# Nanobody mutations against a bacterial four-helix bundle protein

The target was a bacterial four-helix bundle protein, or possibly one domain of a larger protein, and the binder was a 123-residue nanobody (VHH).

Target sequence: MGNYKELIVWQKSVDLVTDIYSCTKNFPKEELYSLTSQIRRSSISIPSNIAEGHSRRSQIDYLQFLKIARGSCAEFETQLIISKNLNYLNTDEFDHLSKKSEEIAKMLNALITKLQTNS

Starting nanobody: QVQLVETGGGLVQAGGSLRLSCAASGSISSIRYMGWFRQAPGKEREFVATIHVSFGDTYYADSVKGRFTISRDNGKNMVYLQMHSLKPEDTAIYYCAAGPTFLIRNAEGVDYWGQGTQVTVSS

This is the structural model for those sequences.
Amino acid sequence: MGNYKELIVWQKSVDLVTDIYSCTKNFPKEELYSLTSQIRRSSISIPSNIAEGHSRRSQIDYLQFLKIARGSCAEFETQLIISKNLNYLNTDEFDHLSKKSEEIAKMLNALITKLQTNS
Amino acid sequence: QVQLVETGGGLVQAGGSLRLSCAASGSISSIRYMGWFRQAPGKEREFVATIHVSFGDTYYADSVKGRFTISRDNGKNMVYLQMHSLKPEDTAIYYCAAGPTFLIRNAEGVDYWGQGTQVTVSS
Repeated sequence: MGNYKELIVWQKSVDLVTDIYSCTKNFPKEELYSLTSQIRRSSISIPSNIAEGHSRRSQIDYLQFLKIARGSCAEFETQLIISKNLNYLNTDEFDHLSKKSEEIAKMLNALITKLQTNS
Repeated sequence: QVQLVETGGGLVQAGGSLRLSCAASGSISSIRYMGWFRQAPGKEREFVATIHVSFGDTYYADSVKGRFTISRDNGKNMVYLQMHSLKPEDTAIYYCAAGPTFLIRNAEGVDYWGQGTQVTVSS
């Protein structure tokens, strides 16, 4: 079993979580158990599912967990857009987080495609 | 617990170049971003540039894009600001800044500040 901590996509996903926790500290308190909780959870799910899939030693399982991680990216991006529309994130914060999320999603798509074509 | 020490400031004629350096020491494991702010007399500190210390991603204020380059020394906790085509309006005290997230682009997100180094651009 390789170490998932060496995967760049995992490292960048963990870094994204750090950024989202900092950005959401200033969300309105009424969102603490709503949007704040949801966006934090979706962001954590990305590296969590990458690590889970990588640890399974089954290429079929790895592929399935990567697809779950990709789904979490889409959920997270949706919640970023909602946060921007509600003015909880300014344009600079939104652009930064979106670019990181998009990069991670592209890395996941590439990995998923590679595993599907090499099986 | 993090100390930041700037060097490289000075007097330069308009159109000239300077390179600033910032050395970070101490408990640096939580530092993910380093960067530079500047403060002209009578103005608030303004963001200049930042770099992700692990991945090297950079961000620049619009006023310095194309003229300034931020860079890092891998594994050495050193950050540099190479300044070209300097203008009198670049005159300021330049501060090294460090913190855990990209929010150091706002002064409120900065955990650690250097003492500052003066850059003076004469016309």

Residues are numbered sequentially along each chain, without an antibody numbering scheme. The site comprised two helical stretches of the target, Q11 to N26 and T91 to E103, together with loop residues Y88 and N90. It was rich in acids (D15, D19, D92, E93, D95 and E103) but also held K12 and K100. All structures and effects described here were computed and may not reflect real binding.

In the starting model, the nanobody's CDR2 residues H52, F55 and Y59 met target Q11, K12, D15 and H96. Its CDR3 lay across the target's T18 to C23 stretch and reached D92, E93 and H96.

## 1. R32N/T101H

With R32N/T101H, the nanobody was expected to bind far less tightly than the starting design. R32 in CDR1 had grazed target D15 and T18, while T101 in CDR3 had rested against target T18, D19 and S22. The mutant could not be placed reliably. Lost positive charge or crowding by histidine could have been responsible, and the starting design was kept.

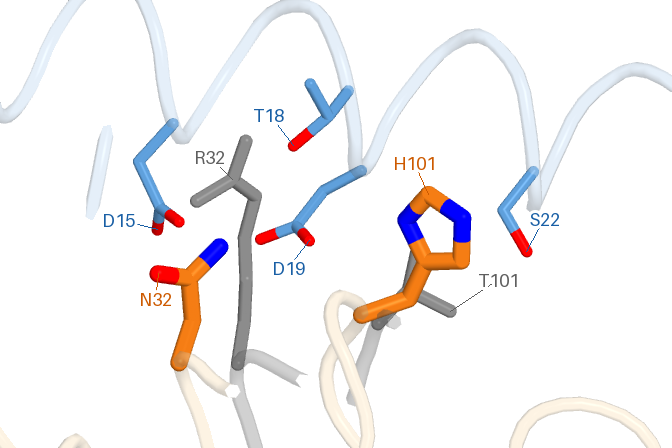
R32N/T101H near target D15, T18, D19 and S22, with old side chains in gray, new ones in orange and target residues in blue. In every panel, a dashed line is a polar contact in that particular model; some don't hold up in repeat predictions, and the text doesn't count them.

## 2. R105S/N106R

When R105S/N106R was made in CDR3, predicted binding improved. R105 had formed a salt bridge with target D92 and a hydrogen bond to H96, whereas serine only brushed target N90 and E93. Arginine at the previously unengaged position 106 paired with target E93.

Elsewhere, binder Y33 gained hydrogen bonds to target D19 and K100, and binder D57 a salt bridge with target K12. Moving the charge along the loop may have let the whole nanobody seat better. Both mutations were carried forward.

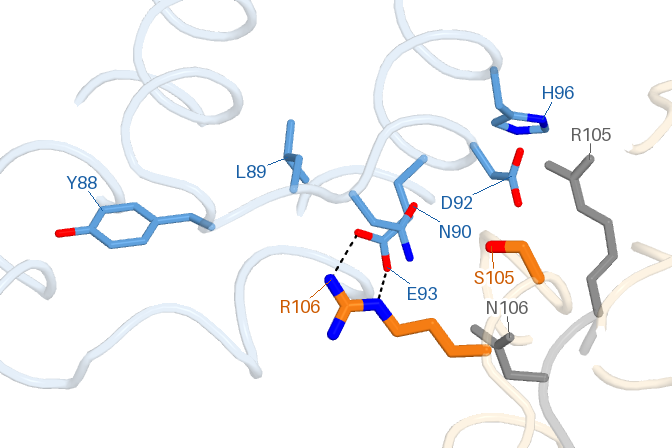
R105S/N106R near target N90, D92, E93 and H96.

## 3. G109R

The predicted affinity of the G109R mutant came out ahead of the best design so far. The CDR3 glycine had made no lasting contact, but arginine lay against target C23 and joined binder R106 in pairing with target E93. Binder S105 also gained a hydrogen bond to target N90. A long, positive side chain appeared to suit this acidic edge, and G109R was retained.

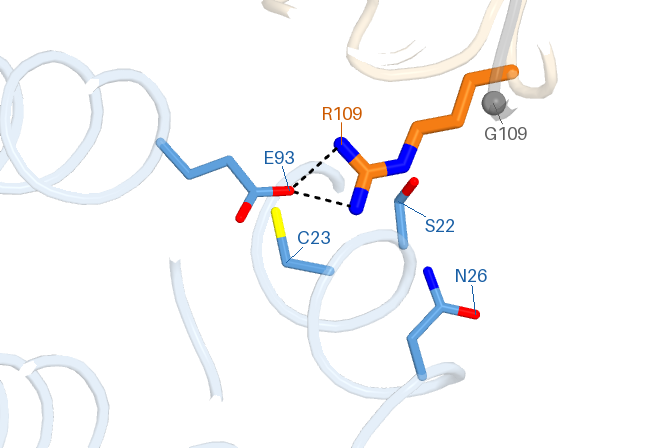
G109R near target C23, N26 and E93.

## 4. T58I/R109L

T58I/R109L made predicted binding weaker. Position 58 in CDR2 only skimmed target K99 with either side chain. Leucine at 109 gave up the arginine's contacts with target C23 and E93 and merely brushed S22 and N26. The lost salt bridge was the likelier cause, and neither mutation was kept.

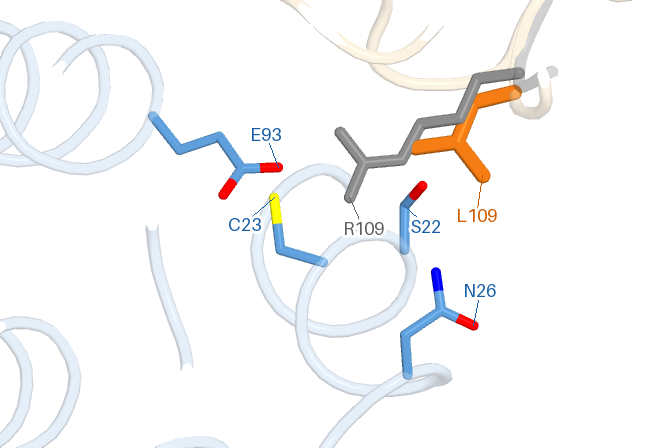
R109L near target S22, C23, N26 and E93.

## 5. F55W/F102Y

With F55W/F102Y, the nanobody was expected to bind less tightly. W55 covered target Q11, K12 and D15 as phenylalanine had, and Y102 likewise remained against target D19, C23, E93 and H96. The unchanged contacts did not explain the decline, and both phenylalanines stayed.

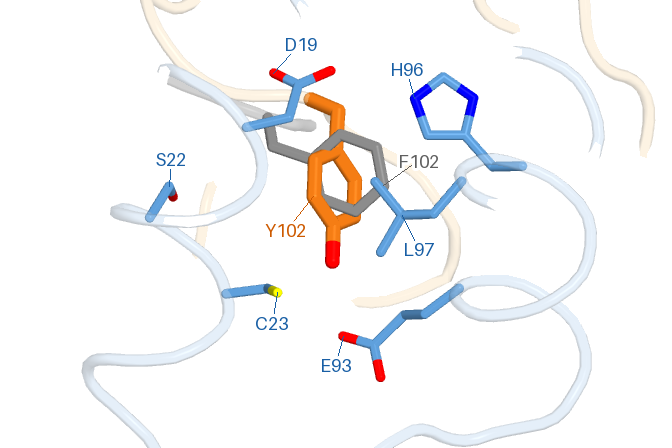
F102Y near target D19, C23, E93 and H96.

## 6. S54T/D57Y

With S54T/D57Y in CDR2, binding was likely to be better. Position 54 stayed clear of the target before and after. D57 had paired with target K12 but also sat near the like charge of target E103. Tyrosine spread across target K12, H96, K100 and E103, and hydrogen-bonded to E103.

A neutral ring plausibly suited this patch of mixed charge, removing repulsion while covering the lysines' hydrocarbon stems. The pair was carried forward.

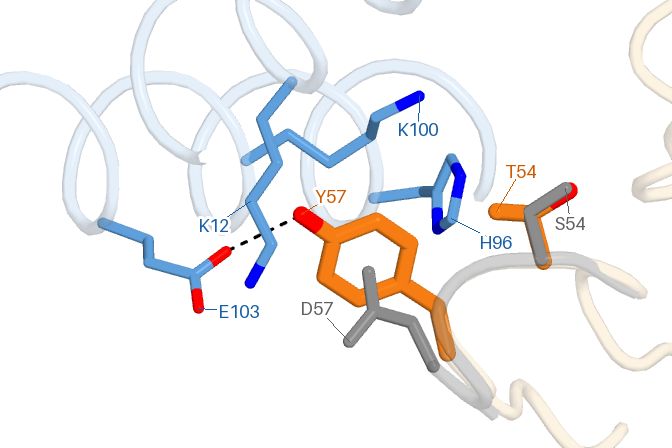
S54T/D57Y near target K12, H96, K100 and E103.

## 7. Y57N/S105F/R109L

In predicted affinity, Y57N/S105F/R109L fell behind the best design so far. N57 kept only faint contact with target K12 and E103, and L109 lost target C23 and E93. F105 exchanged the hydrogen bond to target N90 for contact with D92, E93 and H96, while binder I104 left target D92. The new ring apparently could not offset these losses, and the mutant was dropped.

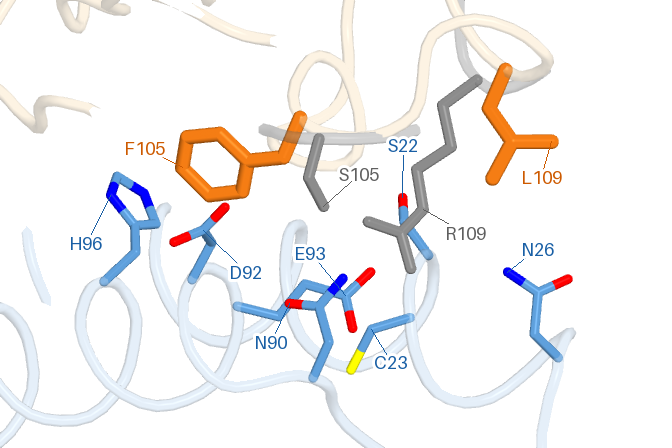
S105F/R109L near target C23, N26, N90, D92, E93 and H96.

## 8. Y57S/S105R

Y57S/S105R weakened the modelled binding. S57 made none of the tyrosine's contacts, while R105 recovered its original bonds to target D92 and H96. The nanobody shifted, bringing its L103 against target S22, but binder R32 lost a hydrogen bond to the target D15 backbone and binder Y33 left target D19. The regained salt bridge may have come at the expense of CDR1. Neither mutation was retained.

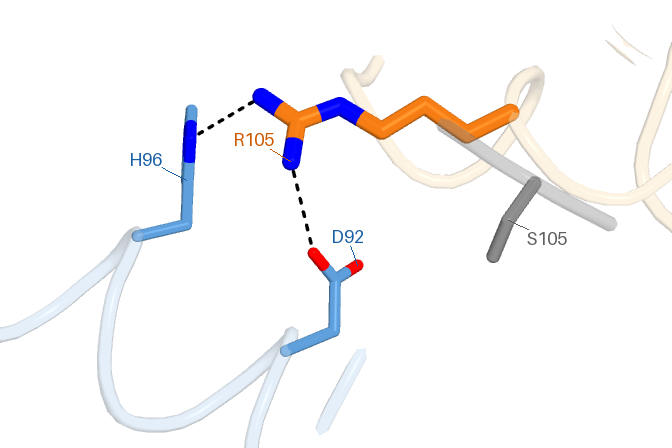
S105R near target D92 and H96, with the old binder superimposed on the new pose.

## 9. Y57F/S105E/R106E

With Y57F/S105E/R106E, the nanobody was expected to bind much less tightly. No dependable binding arrangement emerged. Phenylalanine lacked the hydroxyl that had bonded to target E103, and the glutamates replaced residues that had touched target D92 and E93. Charge repulsion was a plausible cause, although no single mutation could be blamed. The mutant was discarded.

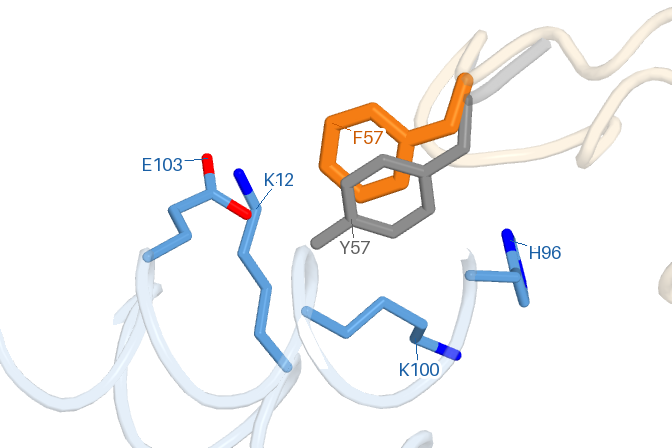
Y57F near target K12, H96, K100 and E103, with the mutant superimposed on the earlier design's pose.

## 10. S105V/R106E

When S105V/R106E was introduced, predicted binding was far poorer. Valine could not hydrogen-bond to target N90 and only grazed D92. E106 lost the salt bridge with target E93 and made no persistent contact, consistent with an acid being unwelcome beside this acidic patch. Both mutations were set aside.

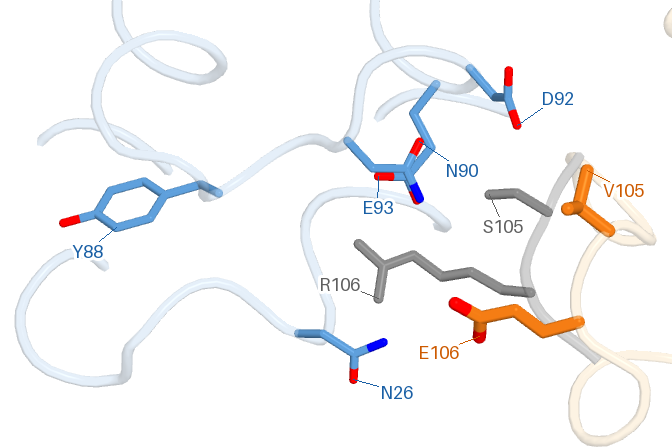
S105V/R106E near target N90, D92 and E93.

## 11. F55L/S105R/R109Y

The computed affinity of F55L/S105R/R109Y came out far behind the best design so far. L55 kept target K12 and D15 but no longer reached Q11. Y109 traded target C23 and E93 for a hydrogen bond to N26.

R105 again engaged target D92 and H96, and binder R32 and Y33 lost the same contacts as in mutant 8. This recurrence suggested that arginine at 105 disturbed the seating of CDR1. The mutant was not kept.

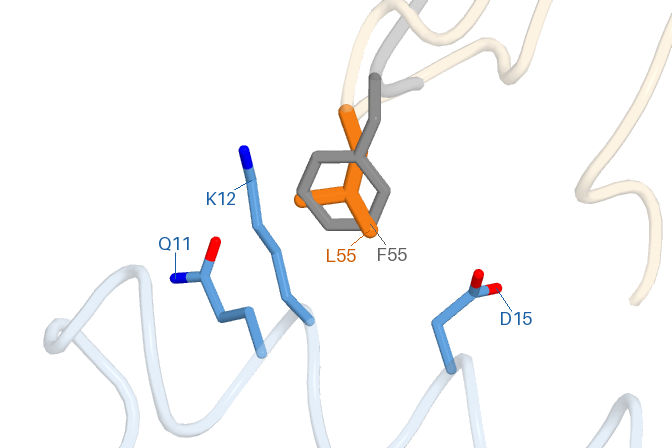
F55L near target Q11, K12 and D15.

## 12. T101S/F102M/L103F

T101S/F102M/L103F made predicted binding stronger. In this CDR3 segment, S101 hydrogen-bonded to target S22, which threonine had by then only grazed. M102 kept the phenylalanine's contacts with target D19, E93, H96 and L97, though not C23. Position 103 had no stable contact either way.

The new hydrogen bond and a flexible hydrophobic side chain between the helices may both have helped. All three mutations were carried forward.

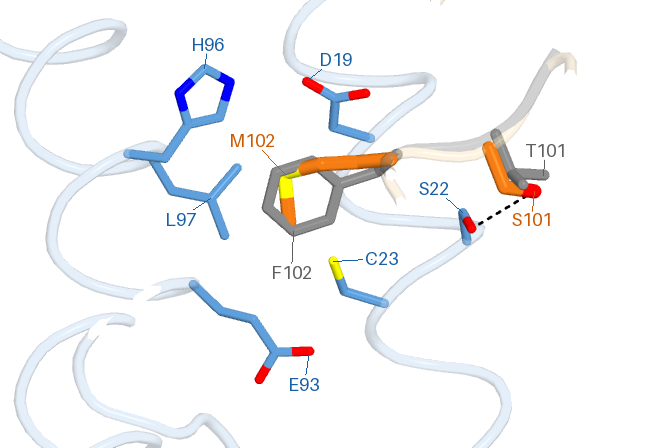
T101S/F102M near target D19, S22, E93, H96 and L97.

## 13. S105T/R106G

With S105T/R106G, the nanobody was expected to bind less tightly. T105 leaned on target D92 instead of bonding to N90, glycine abandoned target E93, and binder Y57 lost contact with target K12. No acid had been added this time, suggesting that the arginine itself was valuable. The mutations were dropped.

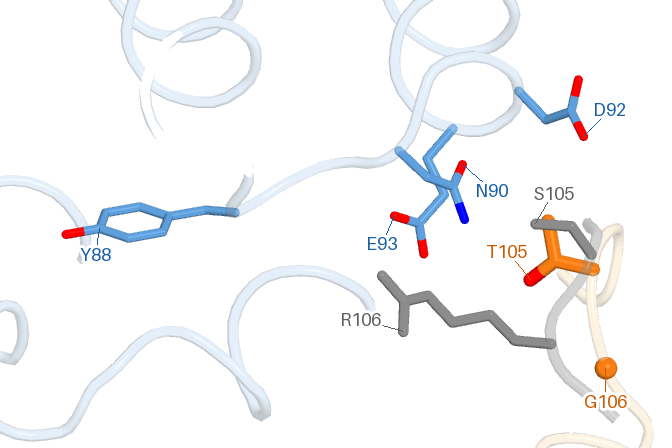
S105T/R106G near target N90, D92 and E93.

## 14. H52Y/R106F

With H52Y/R106F, binding was likely to be much poorer. H52 had hydrogen-bonded to target D15, and R106 had paired with target E93. The mutant's position on the target was uncertain, so the loss of these polar contacts could not be separated from possible crowding by the rings. Neither mutation was kept.

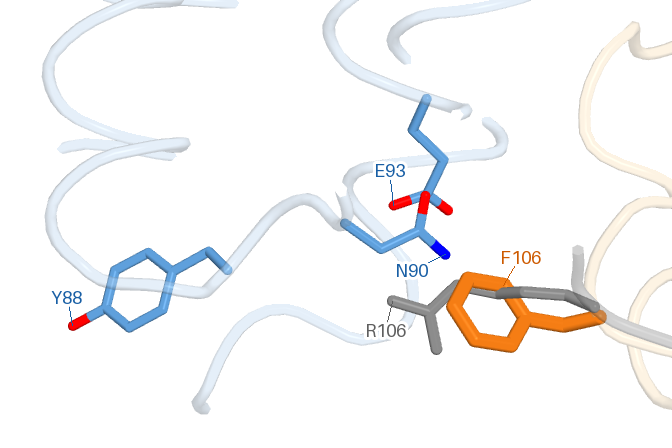
R106F near target Y88, N90 and E93.

## 15. R32T/S101G/S105A

The predicted affinity of R32T/S101G/S105A fell well behind the best design so far. Despite the nearby positive charge of target K100, R32 had formed salt bridges with target D15 and D19, bonded to the D15 backbone and touched T18. Threonine did none of this.

G101 and A105 lacked the hydroxyls that had bonded to target S22 and N90, and binder Y57 left target K12. A new hydrogen bond from binder R109 to the target C23 backbone apparently could not compensate, and the mutant was discarded.

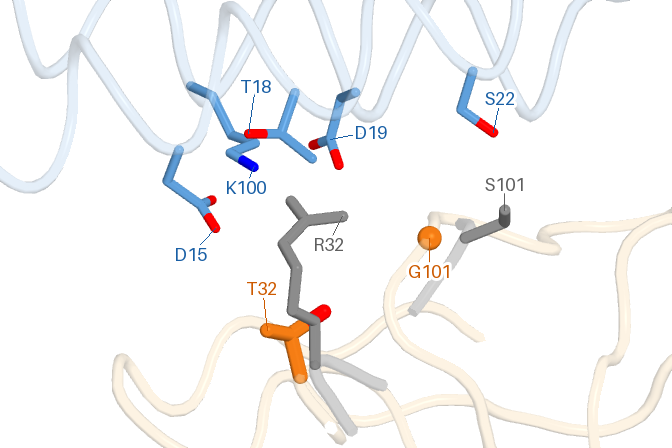
R32T/S101G near target D15, T18, D19, S22 and K100.

## 16. I104E

I104E in CDR3 lowered the predicted affinity. Like isoleucine, glutamate lay against target D92 and H96. It added a hydrogen bond to H96, and binder S105 gained one to D92. However, binder Y33 went from hydrogen-bonding to H96 to simply touching it, and binder Y57 lost that histidine altogether. Disruption around target H96, or an acid beside target D92, may have outweighed the new bonds. Isoleucine was retained.

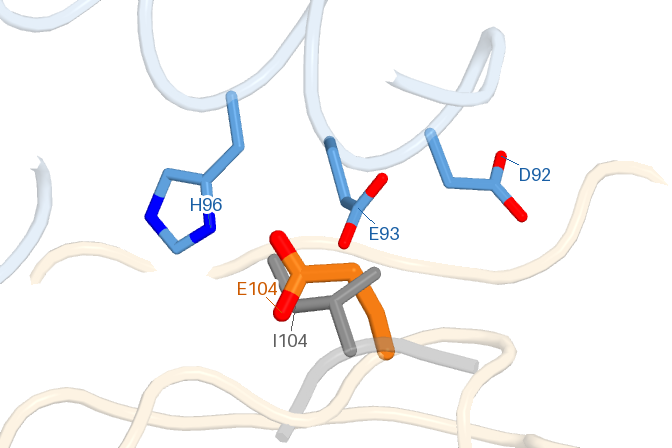
I104E near target D92, E93 and H96.

## 17. Y33R/S101Y/S105T

With Y33R/S101Y/S105T, the nanobody was expected to bind far less tightly. Y33 had linked both target helices through hydrogen bonds to D19, H96 and K100. Arginine instead paired with target D15 and D19, but sat near the like charge of K100.

Y101 touched target S22 without bonding to it, T105 kept the bond to target N90, and binder R106 fitted less closely against target E93. Extra salt bridges thus did not guarantee a better prediction, and the mutant was set aside.

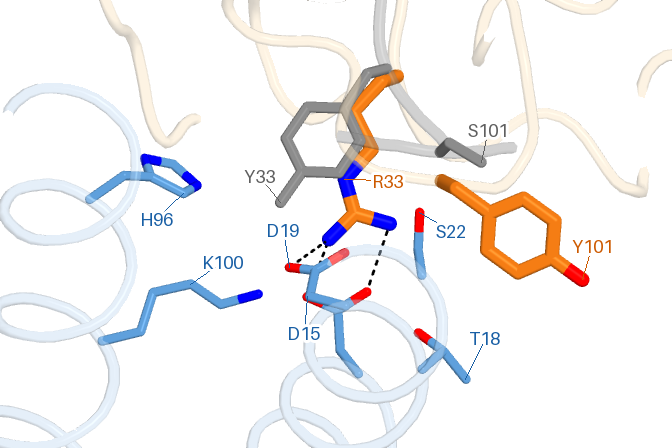
Y33R/S101Y near target D15, D19, S22, H96 and K100.

## 18. S101N/M102Q

When S101N/M102Q was made, predicted binding was poorer. N101 preserved the hydrogen bond to target S22. Q102, however, lost target L97 and only brushed D19, E93 and H96, while binder Y57 also left H96. Glutamine resembles methionine in size, so its polarity was a plausible cause. Neither mutation was kept.

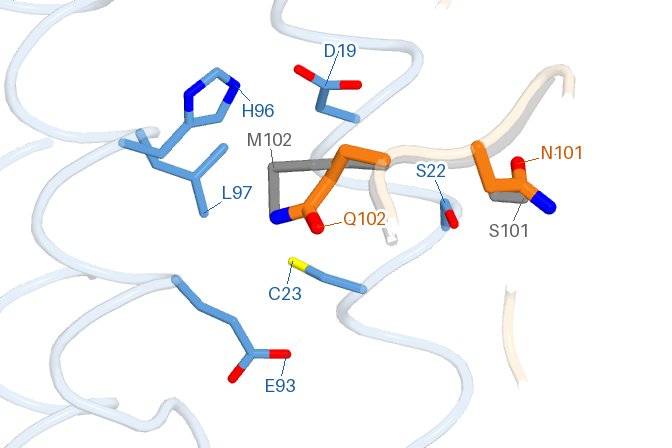
S101N/M102Q near target D19, S22, E93, H96 and L97.

## Final design

The best design overall was mutant 12, which carried S54T/D57Y/T101S/F102M/L103F/R105S/N106R/G109R relative to the start. It was predicted to bind far better than the starting nanobody, and its interface was modelled with confidence.

Final sequence: QVQLVETGGGLVQAGGSLRLSCAASGSISSIRYMGWFRQAPGKEREFVATIHVTFGYTYYADSVKGRFTISRDNGKNMVYLQMHSLKPEDTAIYYCAAGPSMFISRAERVDYWGQGTQVTVSS

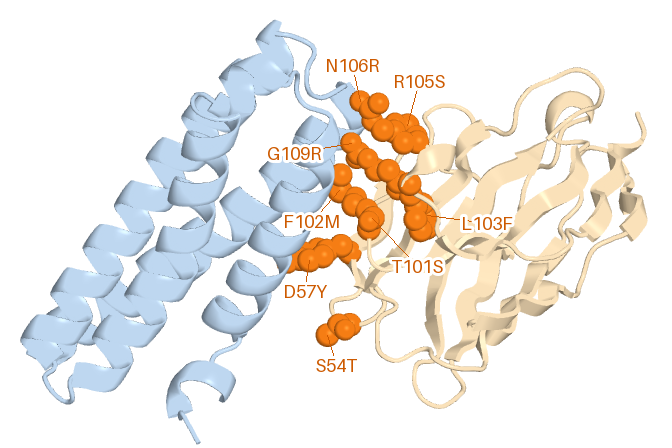
The whole final complex, with the target in pale blue, the binder in pale orange and side chains differing from the start as orange spheres.

## What the predictions favored

The predictions favored long, positive side chains facing the target's acids: binder R32 at target D15 and D19, and binder R106 and R109 at target E93. Where target charges were mixed, they favored tyrosines at binder positions 33 and 57, which combined surface contact with hydrogen bonding.

Hydrophobic binder residues supplied close contact, with F55 over target Q11, K12 and D15, M102 between the helices, and I104 against target D92 and H96. Serines at binder positions 101 and 105 suited target S22 and N90. Binder H52 bonded to target D15, and binder Y59 to target D92 and D95.

The predictions argued against acids at binder positions 104 to 106, removal of the three interface arginines, small residues at 57, polar residues at 102, and arginine at 33 or 105. Only G109R and I104E were tested alone, so the other preferences remained inferences from combined mutations.